# Side chain by side chain: a minibinder for 8-oxo-dGTP diphosphatase

The target is 8-oxo-dGTP diphosphatase from Gammaproteobacteria.

Target sequence: MSRHAFNGAKLALLCAEQILVYQRDDKPDIPWPALWDLPGGGREDDETPERCALRELEEEFGLVLDEARLTWGRCYPPRQPGYLPSWLFAGQLHPAEIAAIRFGDEGQHWQLMSIVDFLAHPQAVPHLQARLRDYLGEREESGPASLNPG

Starting binder sequence: SEEERRAAREQLYALLRQPNWQVLTDYIASFALPEELAALRRFGPDDFDGDSPAGVAAWREFLALALAIIDRALAQ

This is the structural model for those sequences.
Amino acid sequence: MSRHAFNGAKLALLCAEQILVYQRDDKPDIPWPALWDLPGGGREDDETPERCALRELEEEFGLVLDEARLTWGRCYPPRQPGYLPSWLFAGQLHPAEIAAIRFGDEGQHWQLMSIVDFLAHPQAVPHLQARLRDYLGEREESGPASLNPG
Amino acid sequence: SEEERRAAREQLYALLRQPNWQVLTDYIASFALPEELAALRRFGPDDFDGDSPAGVAAWREFLALALAIIDRALAQ
Repeated sequence: MSRHAFNGAKLALLCAEQILVYQRDDKPDIPWPALWDLPGGGREDDETPERCALRELEEEFGLVLDEARLTWGRCYPPRQPGYLPSWLFAGQLHPAEIAAIRFGDEGQHWQLMSIVDFLAHPQAVPHLQARLRDYLGEREESGPASLNPG
Repeated sequence: SEEERRAAREQLYALLRQPNWQVLTDYIASFALPEELAALRRFGPDDFDGDSPAGVAAWREFLALALAIIDRALAQ
């Protein structure tokens, strides 16, 4: 399947033990109203998943990142026939990039949230919590430095 | 009654903000006729990719169905 055949892409952008999140607008006619969400959005034109995610990041947060900053990615196939997959990418943000955020009009507000808090949050988008767990689990198995021991 | 419909719609909106799919769909199903229940069960939470036109459309269809079920069931 072509990498251009997808519905949307999201970003797990980490800074230390925190992740960049935003709270969705509280409107019943959009999915997951008022829940905590990750940056990203739906595919436009014939863009790649990486370009989609980074375009949405610029639109929503005013941040411009090079594709090389996305150091992990996974395609999540659709639940039903005839639907298209979605993507999650991960990367790291520097504190200067956090300080440069200019949040747009979509969504109520943004914050850095501890990774532990996002994963346990009763009002975070559930499939993104699960997908973030996939990334974190794979990172621990492959990480160059022990993140834990504990 | 109008009061009952208002209360049921408010409960629906509250459940949308606490995304336990089984609890949400059980609530809607408690009002549903068999054919409405069949329509409701076509949806799953992965259908609602809020960042794609398809996900938004699926959400709107789901919400419209849920409201129609409640309004029909509580008509006076």

All structures and effects on binding here are computed predictions, not measurements.

## The binder's aspartate-rich loop and first helix

With D to H at binder position 49, is predicted binding tightened or loosened?

Result: Seemingly neither. In this loop, D49 only grazes the target's N7, G8 and S86, and histidine just brushes target S86 and R131. Contacts shift elsewhere to no net benefit, so the starting design remains the parent sequence, the best so far and the basis for the next trial.

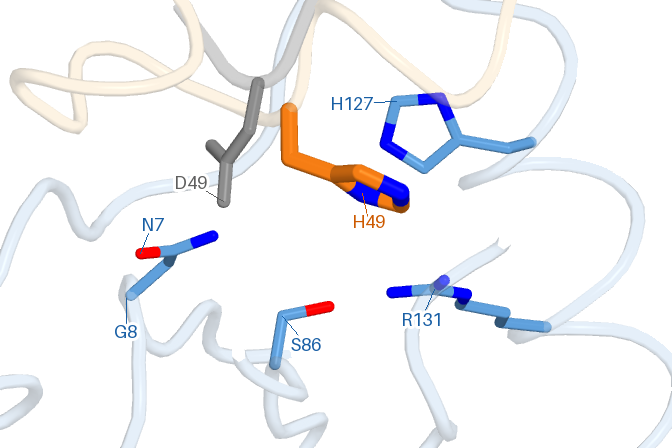
D to H at position 49, with the old side chain gray, the new one orange, and target N7, S86 and R131 among the blue residues. These views use one predicted model apiece and draw its polar contacts as dashes; the description keeps to bonds found in a majority of the models.

Is S to Y at position 52 a predicted gain, loss or wash?

Result: A wash. Serine rests against target N7, and the larger tyrosine also reaches G8 and G42. Covering more surface brings no advantage here, and serine stays.

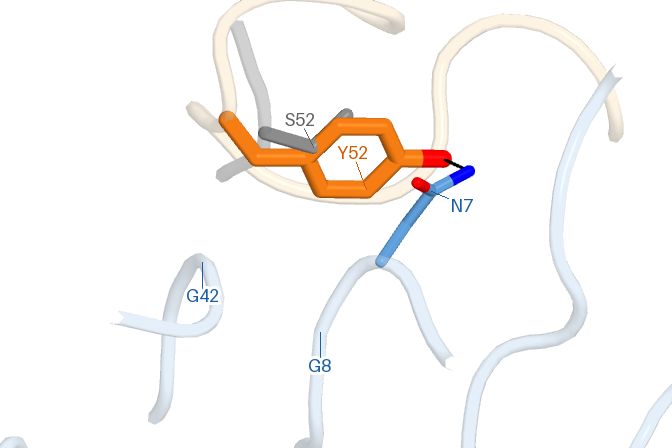
S to Y at position 52, beside target N7, G8 and G42.

What is the expected impact on binding of Y to W at position 13?

Result: Negligible, most likely. On the first helix, tyrosine skims target P28, while tryptophan lies against P28 and P33. Aromatic rings often suit prolines, but binder D51 loses a backbone hydrogen bond to target G42, perhaps offsetting any benefit.

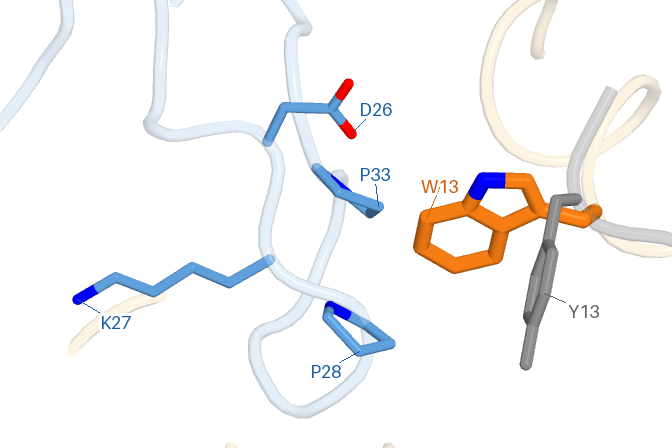
Y to W at position 13, with target D26, K27, P28 and P33.

Do D to N at position 47 and D to S at position 49 raise predicted binding?

Result: They don't; it is flat. Binder residue 47 trades a hydrogen bond to target Q80 for packing against Y83, and residue 49 stays in faint contact. The loop seems to tolerate losing both charges, but neither replacement is kept.

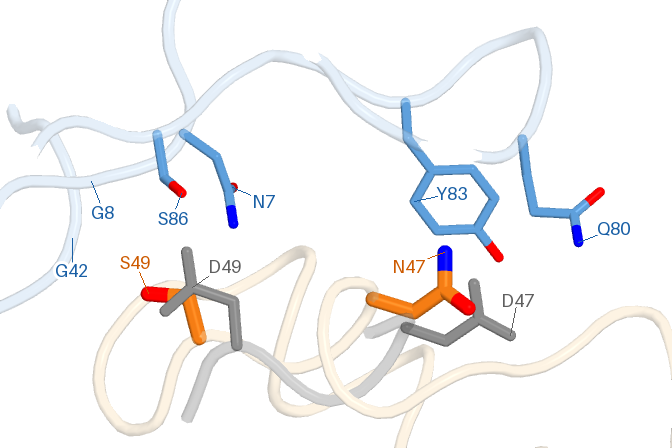
D to N at position 47 and D to S at position 49, near target N7, G42, Q80 and Y83.

## The fourth helix and the loop before it

How should W to F at position 59 with L to S at position 63 rank against the parent sequence in predicted binding?

Result: Below it. Binder W59 hydrogen-bonds to the backbone of target P28 and I30 and nestles against I30, P31, W32 and P33, while binder L63 hardly reaches target P28. Phenylalanine lacks tryptophan's ring NH and some of its bulk, a plausible cause. However, the variant cannot be placed reliably on the target, and neither replacement is tested alone.

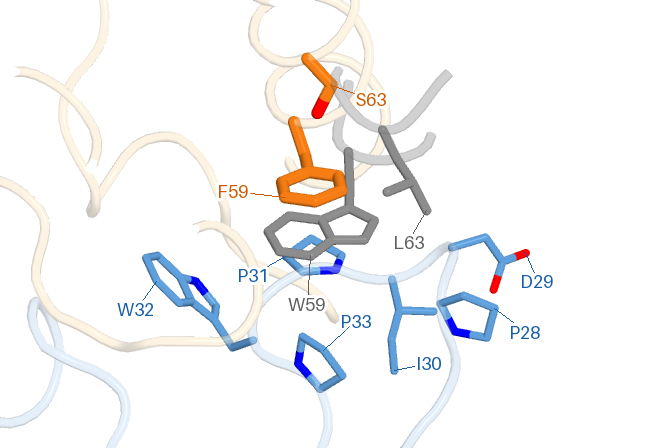
W to F at position 59 and L to S at position 63, with target P28 through P33.

With F to R at position 43 and L to F at position 63, does modelled binding tighten or loosen?

Result: Neither, by the look of it. Both original side chains are marginal to the interface. Arginine adds a hydrogen bond to target Y83 and the new phenylalanine meets target P28, yet the parent sequence stands.

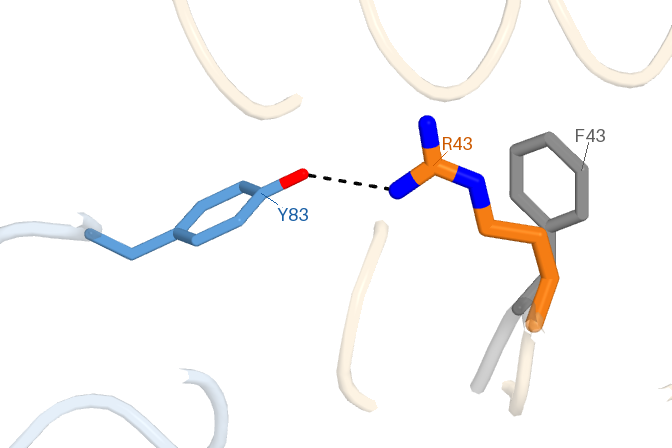
F to R at position 43, beside target Y83.

A quick check on S to N at position 52: predicted gain, loss or wash?

Result: Wash. Asparagine keeps serine's packing against target N7 and adds hydrogen bonds to N7 and the L84 backbone. Binder D51 loses its backbone bond to target G42, which may cancel the benefit.

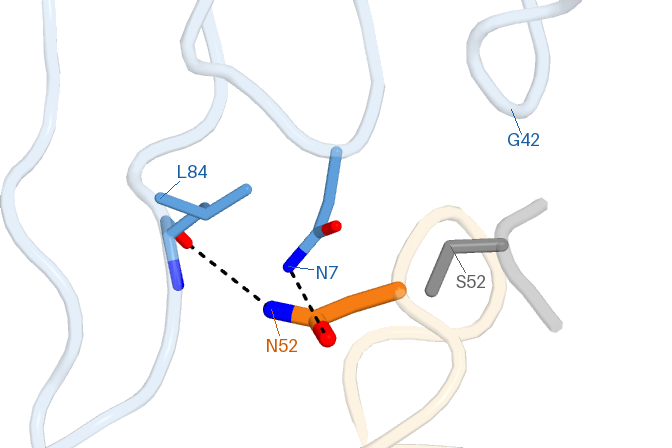
S to N at position 52, with target N7, G42 and L84.

## The first and second helices

How does Y to E at position 13 affect predicted binding?

Result: Very little, most likely. Tyrosine's light touch on target P28 gives way to no lasting contact, suggesting that the parent sequence depends little on this ring.

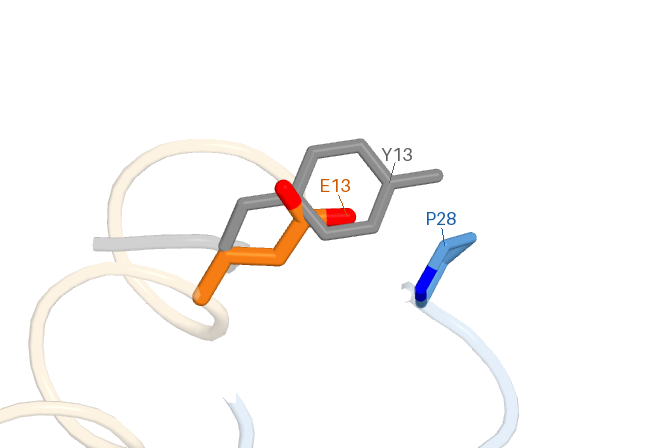
Y to E at position 13, with target P28.

Does Y to F at position 27 raise computed binding?

Result: No, it stays flat. Neither ring makes a stable target contact from the second helix, so the hydroxyl appears dispensable at the interface.

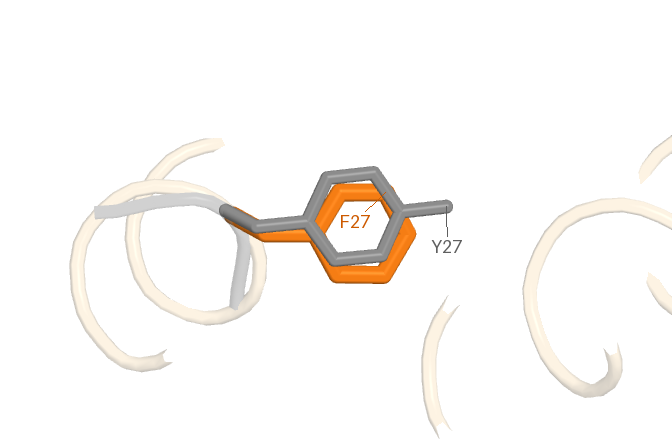
Y to F at position 27, with no target residue near enough to draw.

## Charges and packing around the loop

Where does D to H at position 46 with R to F at position 60 rank in predicted binding?

Result: Below the parent sequence. Binder D46 lies against target R79, and binder R60 forms a salt bridge with target D29. The variant has no dependable bound structure. Losing complementary charges is a reasonable explanation, though either replacement could be responsible.

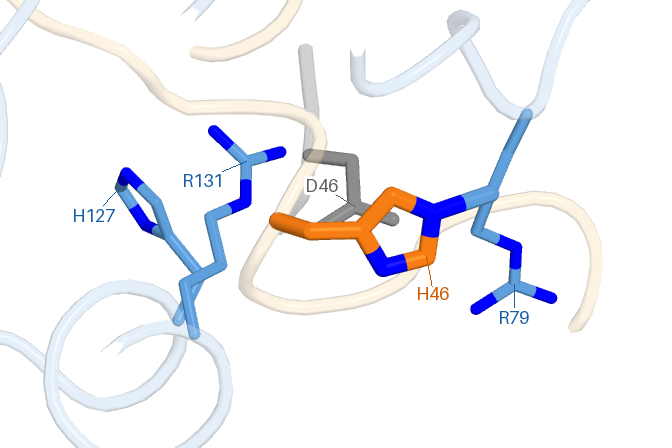
D to H at position 46, with target R79, H127 and R131.

With Y to M at position 13 and S to N at position 52, is binding expected to tighten or loosen?

Result: Seemingly neither. Methionine gives up the faint contact with target P28, and asparagine sits against target N7 as serine does. Both positions again look permissive.

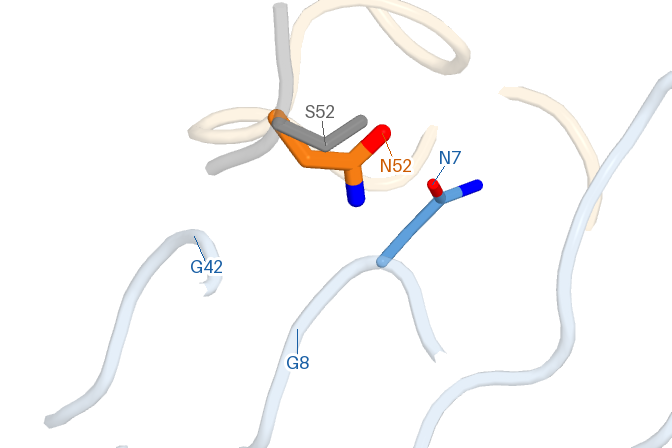
S to N at position 52, near target N7, G8 and G42.

Is F to Y at position 43 a computed gain, loss or wash?

Result: A wash. Phenylalanine grazes target R79, and tyrosine grazes R79 and Q80. The added hydroxyl finds no firm partner on the target.

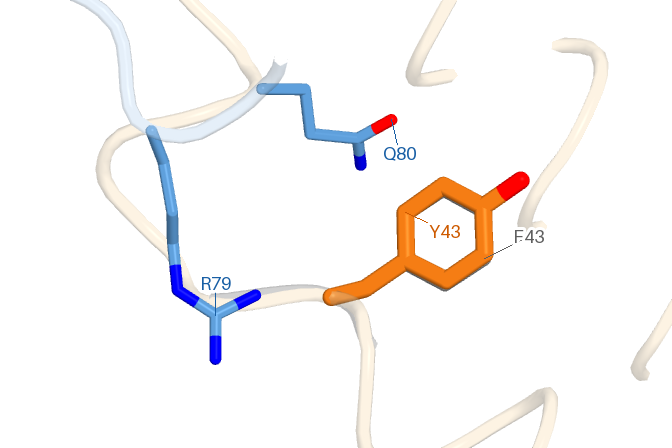
F to Y at position 43 near target R79 and Q80, with the old binder overlaid on the new pose.

What impact do F to V at position 48 and G to A at position 50 have on predicted binding?

Result: Probably negligible. Valine retains both the packing and the hydrogen bond with target W32; that bond uses the binder's backbone, so it needs no ring. Alanine, like glycine, only brushes target P31. The parent sequence is still the starting design.

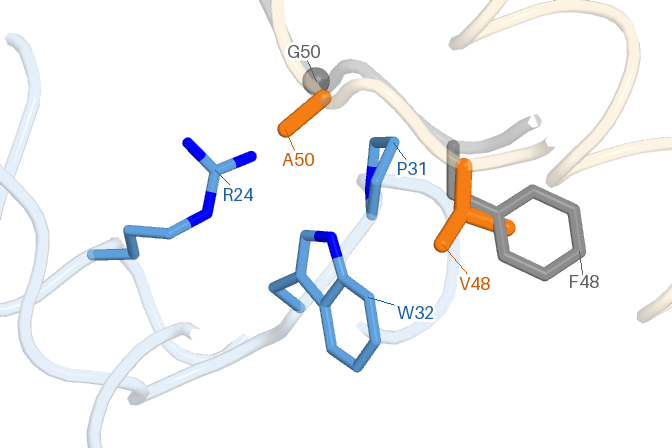
F to V at position 48 and G to A at position 50, with target R24, P31 and W32.

## Where helices meet loops

Does A to Q at position 54 raise predicted binding?

Result: It does, by a large margin. Alanine, on the fourth helix, has no steady partner on the target. Glutamine packs against target N7 and Y83 and hydrogen-bonds to the L84 backbone, so its reach and polar tip probably explain the gain. In the adjoining loop, binder D49 and S52 gain hydrogen bonds to target H127 and N7, respectively. This variant becomes the parent sequence.

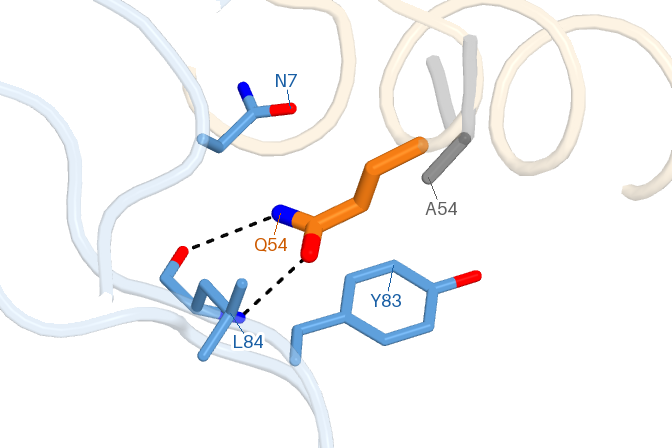
A to Q at position 54, with target N7, Y83 and L84.

How should L to M at position 16 with P to G at position 19 rank in modelled binding?

Result: Above the parent sequence. Leucine only skims target P33 and L35, whereas flexible methionine settles against P33. Glycine gives up proline's packing against target W32 and L35 but forms a backbone-to-backbone hydrogen bond with P122, perhaps helped by its flexibility and the NH that proline lacks. The credit cannot be divided, and both replacements carry forward.

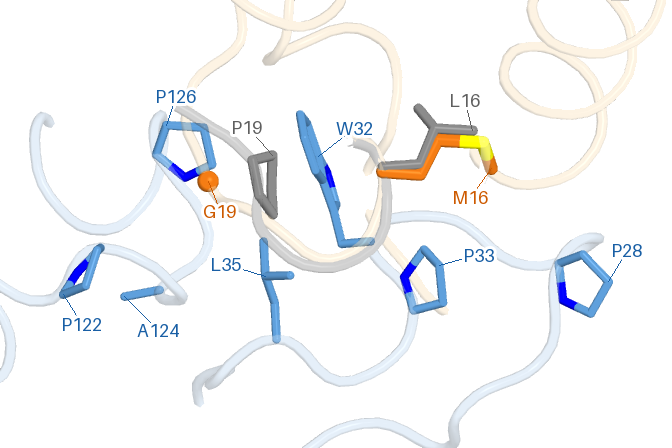
L to M at position 16 and P to G at position 19, with target W32, P33, L35 and P122.

With W to F at position 21 and F to E at position 43, is predicted binding tightened or loosened?

Result: Greatly loosened, by the look of it. Binder W21 leans on target W32, a contact the smaller phenylalanine loses, while residue 43 remains peripheral. Binder G19, R42 and P45 also lose contacts with target P122, R79 and W32, respectively. Earlier tolerance at position 43 casts suspicion on position 21, but glutamate's negative charge could also matter. Neither replacement is kept.

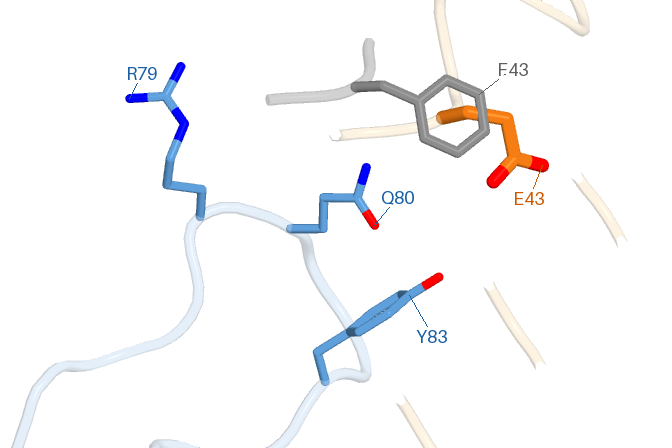
F to E at position 43, with target R79, Q80 and Y83.

## The whole interface

The best design carries A to Q at position 54, L to M at position 16 and P to G at position 19, and is predicted to bind far better than the start.

Final sequence: SEEERRAAREQLYALMRQGNWQVLTDYIASFALPEELAALRRFGPDDFDGDSPQGVAAWREFLALALAIIDRALAQ

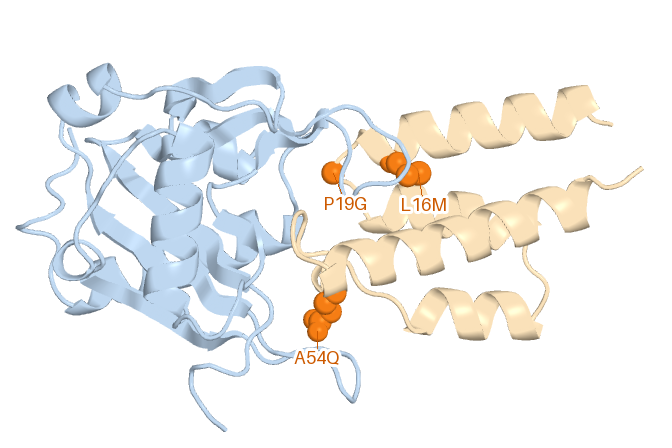
The final complex, with the target pale blue, the binder pale orange and the changed side chains as orange spheres.

The predictions favor a long, polar side chain at binder position 54, where glutamine reaches target N7, Y83 and L84. They also favor binder M16 and G19 together, facing target P33 and P122. Paired replacements suggest keeping the binder's large aromatics, W21 and W59, against the stretch around target W32, and its charged D46 and R60 opposite target R79 and D29.

Avoid shrinking those tryptophans or stripping those charges. Binder positions 13, 27 and 52 accept the replacements tried, but extra contacts at 13 or 52 bring no predicted improvement.